# A nanobody against a bacterial heavy metal transporter

The target is a heavy metal transporter from bacteria, or possibly one domain of it.

Target sequence: MEKKTYSVPAISCGHCVRAIVNELEDLPGVGQITGDADGKTVTVSFEAPATPDLIQSKLAEIGYPAAALS

Starting nanobody, numbered sequentially along the chain: QVQLQESGGGLVQAGGSLRLSCAAAGRTDGINNMGWFRQAPGKEREFVGTMRWRYGSTYYADSVKGRFIISRDNAKNTVYLQMNSLKPEDTAVYYCAATIFDDEKDRLDPYWGQGTQVTVSS

Here is the predicted structure of the unmutated complex.
Amino acid sequence: MEKKTYSVPAISCGHCVRAIVNELEDLPGVGQITGDADGKTVTVSFEAPATPDLIQSKLAEIGYPAAALS
Amino acid sequence: QVQLQESGGGLVQAGGSLRLSCAAAGRTDGINNMGWFRQAPGKEREFVGTMRWRYGSTYYADSVKGRFIISRDNAKNTVYLQMNSLKPEDTAVYYCAATIFDDEKDRLDPYWGQGTQVTVSS
């Protein structure tokens, strides 16, 4: 299982983190998710069929465009 | 402010079954996920499975699918891991893991139990 942290500048509060988590949890292959509204980051653990590109595309789709940090 | 306590570990023969429990205590209002990781000697901690707390849906690592079943007791904030058809390769320390949202910090943070040993003899 891989782990990546995403910078998500559009995050402004805890509600943003909750919305992101709810949407990403529905993707096949996504495991544990953590997030920090102050740091504007979300960390996602995942495996196939989920990929970094699919996660990033989903984030953009829901209005939270992101860049992978690691 | 949050404590996770595992129980139910022990020694079991290959092909046997064992059920682990993990109870959450303290500030548990924001539980997002509860589930399990494990760590075999000399190996990195690996994901086993989790339950999404909102709807009760489950997700498992491929290595345990069809053999392990996660369930919960909502009234006790407790998650269970039913382990069937155990193999020596399942020998590890099993850790309860939760993600819990902290409204004061606007963070979804991970929390870990102390671990419980499971040993599967051949």
């Amino acid at each position: 299982m891989e782990k990546k942290t995403y910078s998500v500048p559009a995050i402004s509060c805890g509600h943003c983190v909750r919305a992101i988590v709810n949407e990403l949890e529905d993707l096949p292959g996504v495991g544990q998710i953590t997030g920090d509204a102050d740091g504007k980051t979300v960390t996602v653990s995942f495996e196939a069929p989920a990929t970094p590109d699919l996660i990033q595309s989903k984030l953009a789709e829901i209005g939270y465009p992101a860049a992978a940090l690691s | 402010q949050v404590q996770l306590q595992e129980s139910g570990g022990g020694l079991v023969q290959a092909g046997g079954s064992l059920r682990l429990s993990c109870a959450a205590a303290g500030r548990t209002d924001g539980i997002n996920n509860m589930g399990w990781f494990r760590q075999a000697p000399g190996k990195e901690r690996e994901f086993v499975g989790t339950m999404r707390w909102r709807y009760g849906s489950t997700y498992y690592a491929d290595s345990v699918k069809g053999r392990f079943i996660i369930s919960r007791d909502n009234a006790k904030n407790t998650v269970y891991l039913q382990m069937n058809s155990l193999k020596p390769e399942d020998t590890a320390v099993y850790y309860c893991a939760a993600t819990i949202f902290d409204d004061e910090k606007d963070r979804l943070d991970p929390y870990w139990g102390q671990g419980t040993q499971v040993t599967v003899s051949s």

All structures and outcomes here are computed predictions, not laboratory measurements.

## Trial 1: L108P

With L108P in CDR3, the nanobody is predicted to bind far worse, and the starting design remains the running best. L108 rests against the target's V21 and T34 and makes a backbone hydrogen bond with its strand residue G35. The variant cannot be placed reliably. Proline lacks an amide hydrogen and restricts the backbone, so it probably disrupts this pairing.

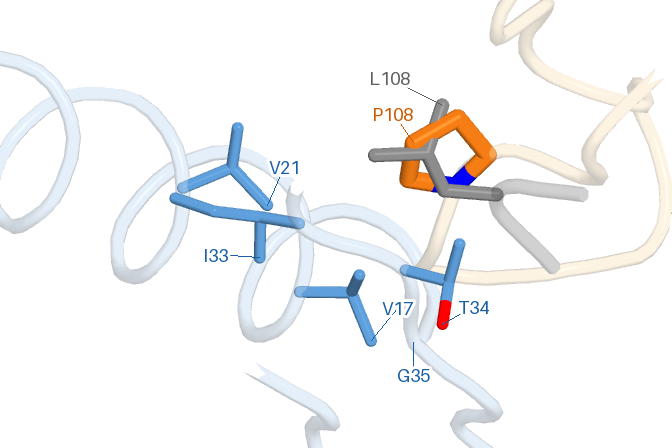
L108P laid onto the earlier pose near target V21, T34 and G35, with the old side chain gray, the new one orange and target residues blue. The close-ups each come from a single predicted structure, whose polar contacts are dashed; a bond that most other predictions lack is treated as absent in the text.

## Trial 2: P110E

P110E, also in CDR3, is predicted to bind better and becomes the running best. The proline lies against the target's T34, whereas the glutamate forms a salt bridge with the target's K3. Reaching a complementary charge plausibly outweighs the lost contact.

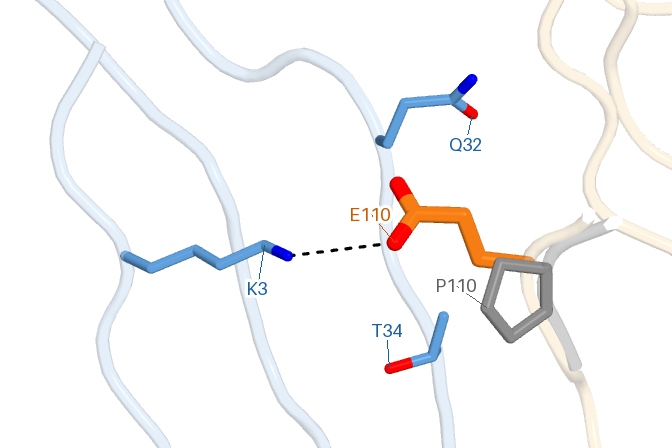
P110E with target K3, Q32 and T34.

## Trial 3: R107G/L108P

The CDR3 pair R107G/L108P is predicted to bind much worse and is discarded. R107 normally lies against the target's D36, next to where L108 pairs with G35, but the variant's position is uncertain. L108P was already damaging alone, so the result says little about the glycine.

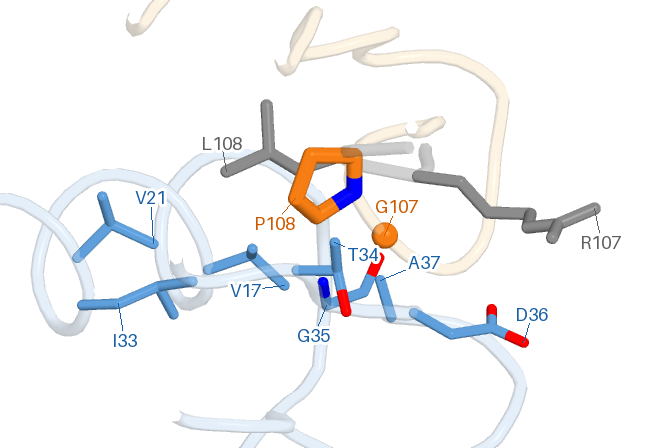
R107G/L108P laid onto the earlier pose near target V21, T34, G35 and D36.

## Trial 4: T99N

T99N in CDR3 gives far worse predicted binding, and the running best keeps threonine. T99 sits against Q32 on the target's strand, and with asparagine no dependable complex emerges. Losing threonine's branched shape may matter in these surroundings, though no new contacts are available to confirm it.

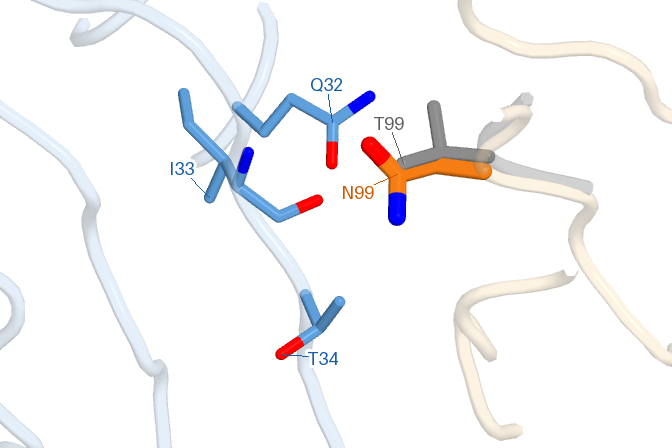
T99N with target Q32, I33 and T34.

## Trial 5: T50A

The CDR2 mutation T50A is predicted to bind better and joins P110E in the running best. Neither threonine nor alanine makes lasting contact with the target. The difference appears at the nanobody's Y59, which settles against the target's G31 and gives up a hydrogen bond to its E47. A smaller residue at 50 may let neighboring side chains seat differently.

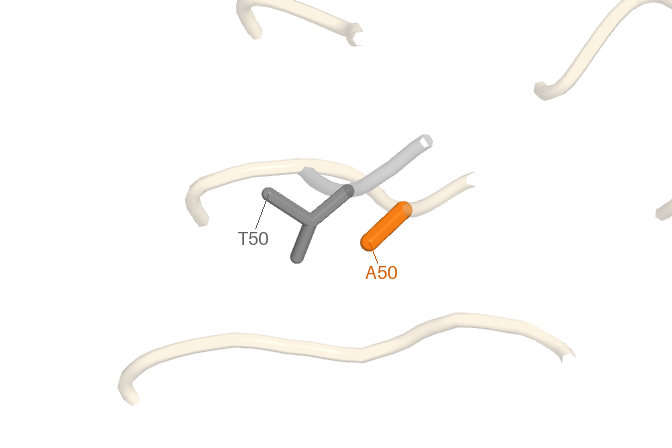
T50A, with no target residue close enough to be drawn.

## Trial 6: Y59N

Y59N, in CDR2, is predicted to bind far worse and is set aside. Tyrosine covers the target's G31, while asparagine only grazes its V30. The nanobody's R52 gains salt bridges with target E25 and D26 but loses its hydrogen bond to the V30 backbone, and the nanobody's R54 loses its hydrogen bond and packing with target N22.

Glycine leaves the target's backbone exposed to a flat ring. That fit probably steadies CDR2 in a way the new charge pairs cannot replace.

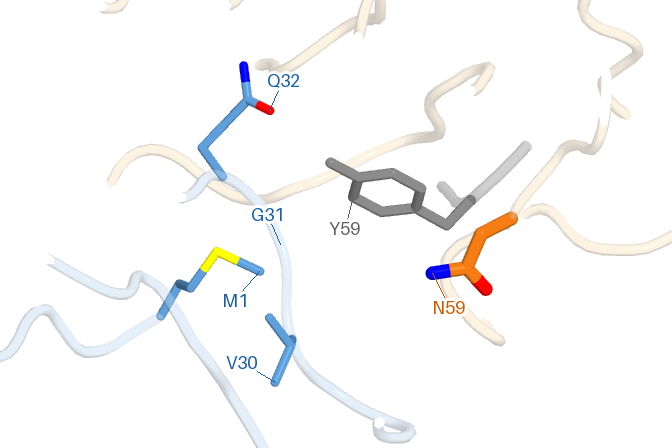
Y59N with target M1, V30, G31 and Q32.

## Trial 7: D106T

For D106T in CDR3, predicted binding is much worse, so aspartate stays. Both residues make a backbone hydrogen bond with the target's A37, but only aspartate lies against G14 in the target's helix. The side chain therefore seems to matter in its own right, perhaps because branched, neutral threonine suits this spot less well.

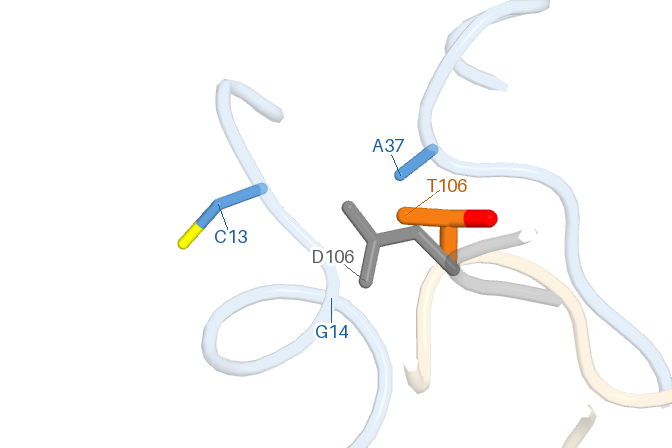
D106T with target C13, G14 and A37.

## Trial 8: D109L

The CDR3 variant D109L is predicted to bind far worse and is not kept. Aspartate and leucine alike only brush the target's T34, so the contacts do not explain the loss. Aspartate may help shape the loop itself.

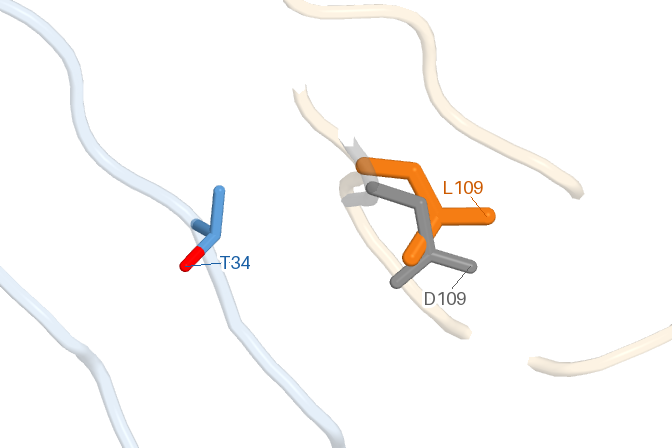
D109L with target T34.

## Trial 9: N32D

N32D in CDR1 leads to far worse predicted binding, leaving the running best unchanged. N32 hydrogen-bonds to E25 on the target's helix, and the variant finds no trustworthy placement. Aspartate is almost the same shape, but it replaces a hydrogen-bond donor with a negative charge, which probably repels the glutamate.

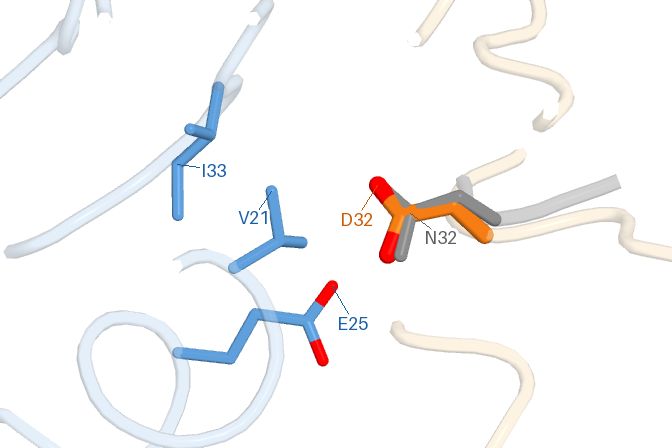
N32D with target V21, E25 and I33.

## Trial 10: R54Y/L108F

Combining R54Y in CDR2 with L108F in CDR3 gives a design predicted to bind much worse, and neither is kept. R54 lies against the target's N22 and hydrogen-bonds to it, while L108 contacts target V21, T34 and G35. With both rings present, the binding arrangement is unresolved. Either substitution could be responsible.

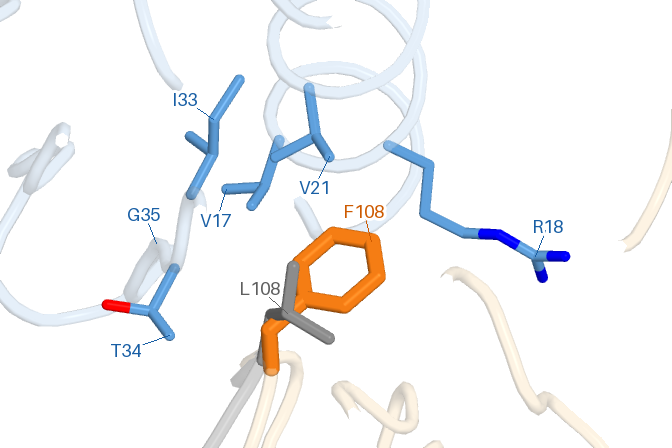
L108F, from the R54Y/L108F pair, with target V17, V21, T34 and G35.

## Trial 11: A97V/T99N

A97V/T99N, in CDR3, is predicted to bind better, and both mutations enter the running best. Alanine at 97 only skims the target's Q32, and valine has no consistent target contact. N99 trades threonine's contact with Q32 for a hydrogen bond to the target's I33 backbone. Meanwhile Q32 leaves the nanobody's framework residue F37 and lies against its F47 and Y59, hydrogen-bonding to the latter.

T99N alone was predicted to bind far worse in trial 4, so its effect depends on context. Valine may help position the asparagine, but T50A has also arrived since then, and no single mutation can be credited.

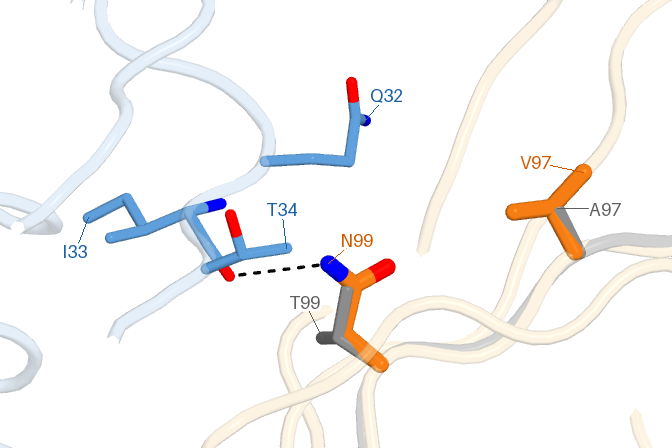
A97V/T99N with target Q32, I33 and T34.

## Trial 12: R107P

With R107P in CDR3, the design is predicted to bind far worse, and arginine is retained. R107 lies along the target's D36, and the proline variant cannot be docked with any certainty. Position 107 falls between the nanobody residues that pair with the target's A37 and G35. Proline may distort that stretch, besides removing a positive charge next to an aspartate.

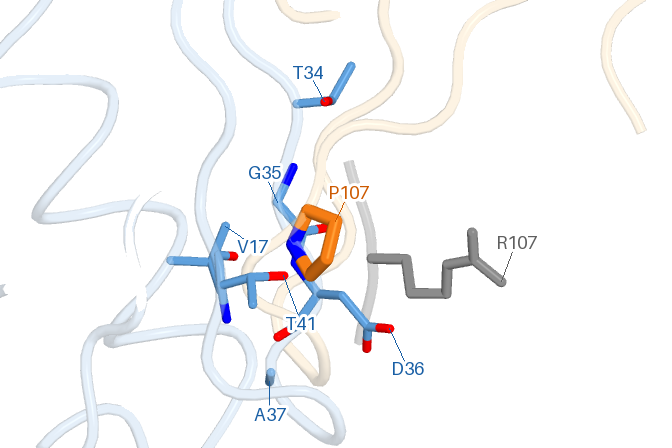
R107P laid onto the earlier pose near target G35, D36 and A37.

## Trial 13: F101V/R107N

The CDR3 mutations F101V/R107N give much worse predicted binding and are dropped. F101 covers V17, R18 and V21 on the target's helix, and R107 meets the target's D36. The variant yields no reliable complex. Both replacements are shorter and could leave gaps, but their effects cannot be separated.

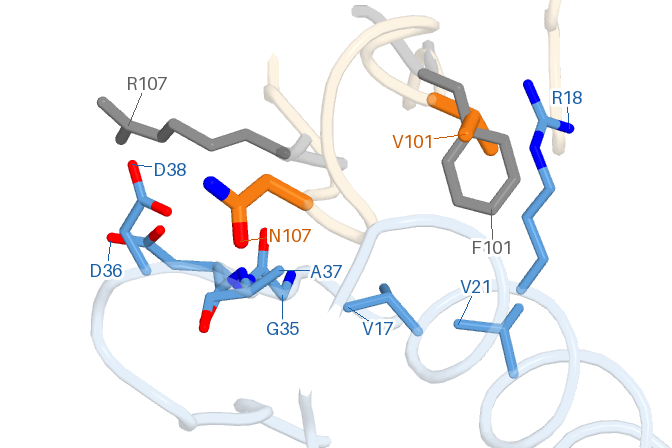
F101V/R107N laid onto the earlier pose near target V17, R18, V21 and D36.

## Trial 14: N99D/D109E

N99D/D109E, again in CDR3, is predicted to bind far worse, so the running best stands. Beforehand, N99 bonds to the target's I33 backbone and D109 lightly touches its T34. Afterward, the placement is uncertain. Aspartate cannot donate a hydrogen bond as asparagine can, which is one plausible cause, though the longer side chain at 109 may also contribute.

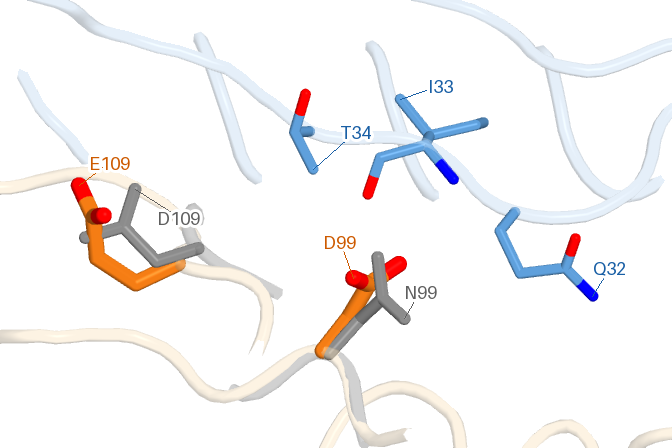
N99D/D109E laid onto the earlier pose near target Q32, I33 and T34.

## Trial 15: F101E

F101E in CDR3 is predicted to bind much worse and goes no further. The ring that covers the target's V17, R18 and V21 is gone, and no credible binding arrangement remains. Glutamate could in principle pair with R18, but the nanobody's D103 already does so. The two valines probably need a nonpolar partner.

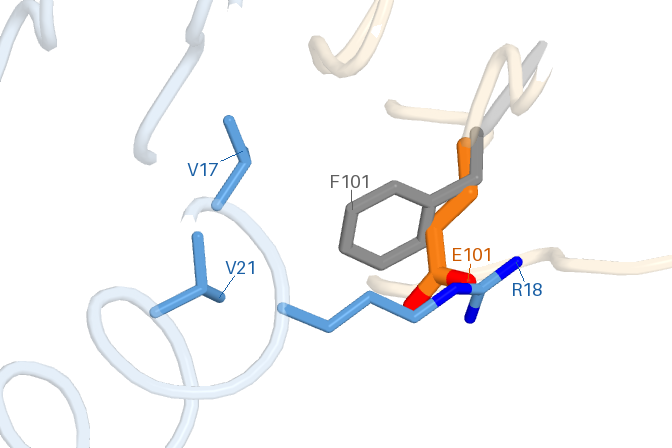
F101E laid onto the earlier pose near target V17, R18 and V21.

## Trial 16: L108Y

Predicted binding is far worse with L108Y in CDR3, and leucine stays. Tyrosine preserves the backbone bond to the target's G35 and the contacts with its V21 and T34, but touches V17 in place of I33. The nanobody's N99 gains contacts with target Q32 and T34, and its D106 with target A37. However, the nanobody's F47 and Y59 both lose hold of Q32. The larger ring seems to shift the fit between the proteins.

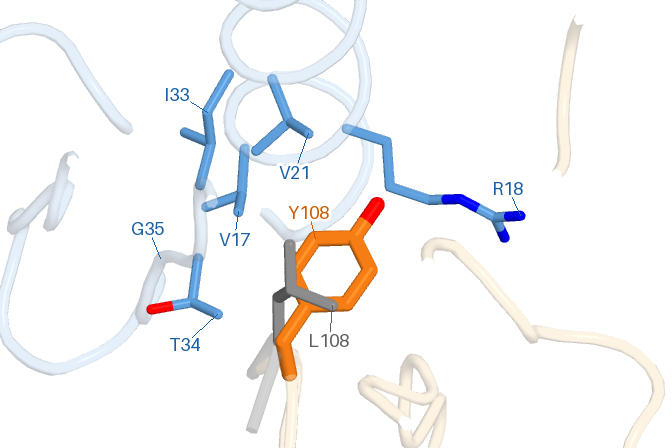
L108Y with target V17, V21, I33, T34 and G35.

## Trial 17: Y55D/R107Q

Y55D in CDR2 with R107Q in CDR3 is predicted to bind far worse, and neither is carried forward. Y55 has no persistent target contact, whereas R107 lies against the target's D36. The variant has no well-defined position. Losing the arginine is a plausible cause, but an indirect effect of the new aspartate cannot be excluded.

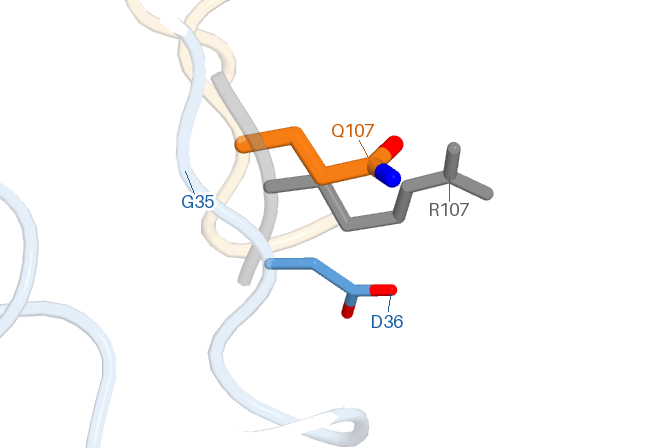
R107Q, from the Y55D/R107Q pair, with target G35 and D36.

## Trial 18: L108F

On its own, L108F in CDR3 is predicted to bind much worse and is not adopted. Phenylalanine keeps the backbone bond to the target's G35 and the contacts with its V21 and T34. It adds packing against V17 and G35 but loses I33. The target's Q32 also loses its contact with the nanobody's F47 and its hydrogen bond to Y59. The resemblance to L108Y suggests that the difficulty is the ring's bulk, with or without a hydroxyl.

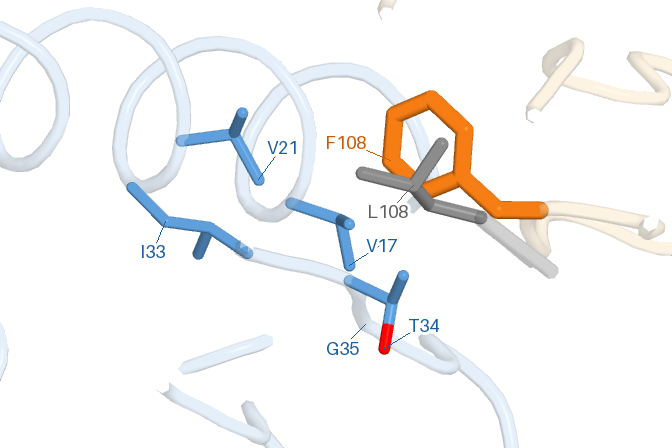
L108F with target V17, V21, I33, T34 and G35.

## Trial 19: R54Y/F101M

The pairing of R54Y in CDR2 and F101M in CDR3 is predicted to bind far worse, so the running best is unchanged. Tyrosine loses arginine's contact with the target's N22. Methionine still meets the target's R18 but touches G14 instead of V17 and V21. The nanobody's D106 gains contact with target C13, while its R52 loses a hydrogen bond to the target's G31 backbone. Both mutations give up helix contacts, and either could account for the decline.

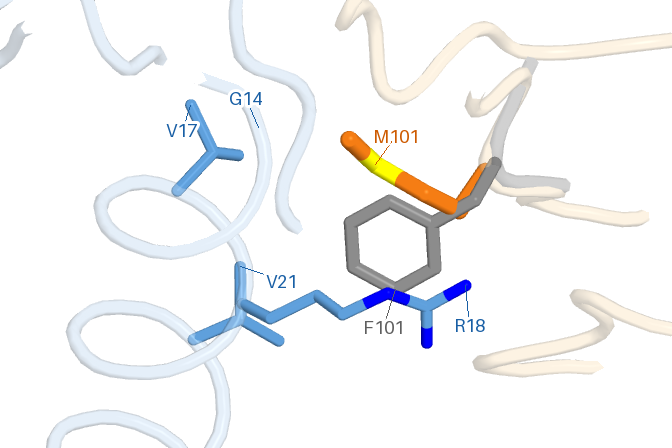
F101M, from the R54Y/F101M pair, with target G14, V17, R18 and V21.

## The final design

The overall best is the design from trial 11, carrying T50A/A97V/T99N/P110E. It is predicted to bind far better than the starting nanobody, and its interface is modelled with confidence. The salt bridge between E110 and the target's K3, seen in trial 2, is not among its final contacts.

Final sequence: QVQLQESGGGLVQAGGSLRLSCAAAGRTDGINNMGWFRQAPGKEREFVGAMRWRYGSTYYADSVKGRFIISRDNAKNTVYLQMNSLKPEDTAVYYCVANIFDDEKDRLDEYWGQGTQVTVSS

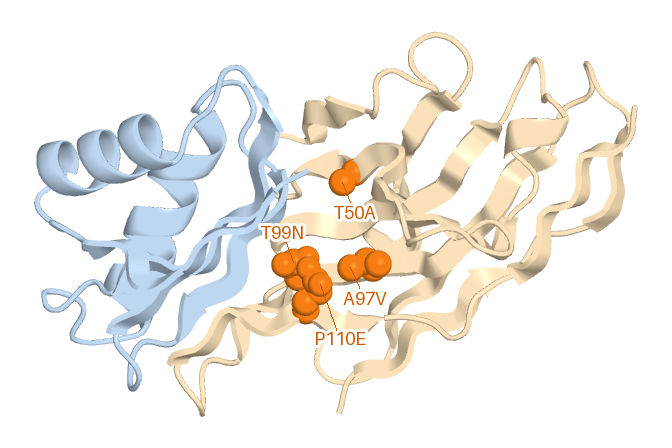
The whole final complex, with the target pale blue, the nanobody pale orange and side chains that differ from the start as orange spheres.

## What this target wants from a binder

Along the target's strand and the loop after it, the predictions favor backbone pairing from the binder's D106 to A37 and from L108 to G35, with R107 lying against D36. Leucine at 108 fits between the target's V21, I33 and T34 better than either aromatic ring tried. Asparagine at 99 bonds to the target's I33 backbone, but is favored only in the design that also has A50 and V97.

On the target's helix, the predictions favor phenylalanine at binder position 101 over V17, R18 and V21, and a neutral hydrogen-bond donor at 32 facing E25. The binder's D103 pairs with R18, and its R52 and R54 meet E25 and N22, although none of these was varied alone. Near the target's G31 and Q32, the favored arrangement has the binder's Y59 ring beside framework F47. Glutamate is preferred to proline at 110.

The predictions argue against proline at binder positions 107 or 108, aromatic bulk at 108, negative charge at 32 or 101, and asparagine in place of the ring at 59. They also favor keeping aspartate at 106 and 109, even though 109 hardly meets the target.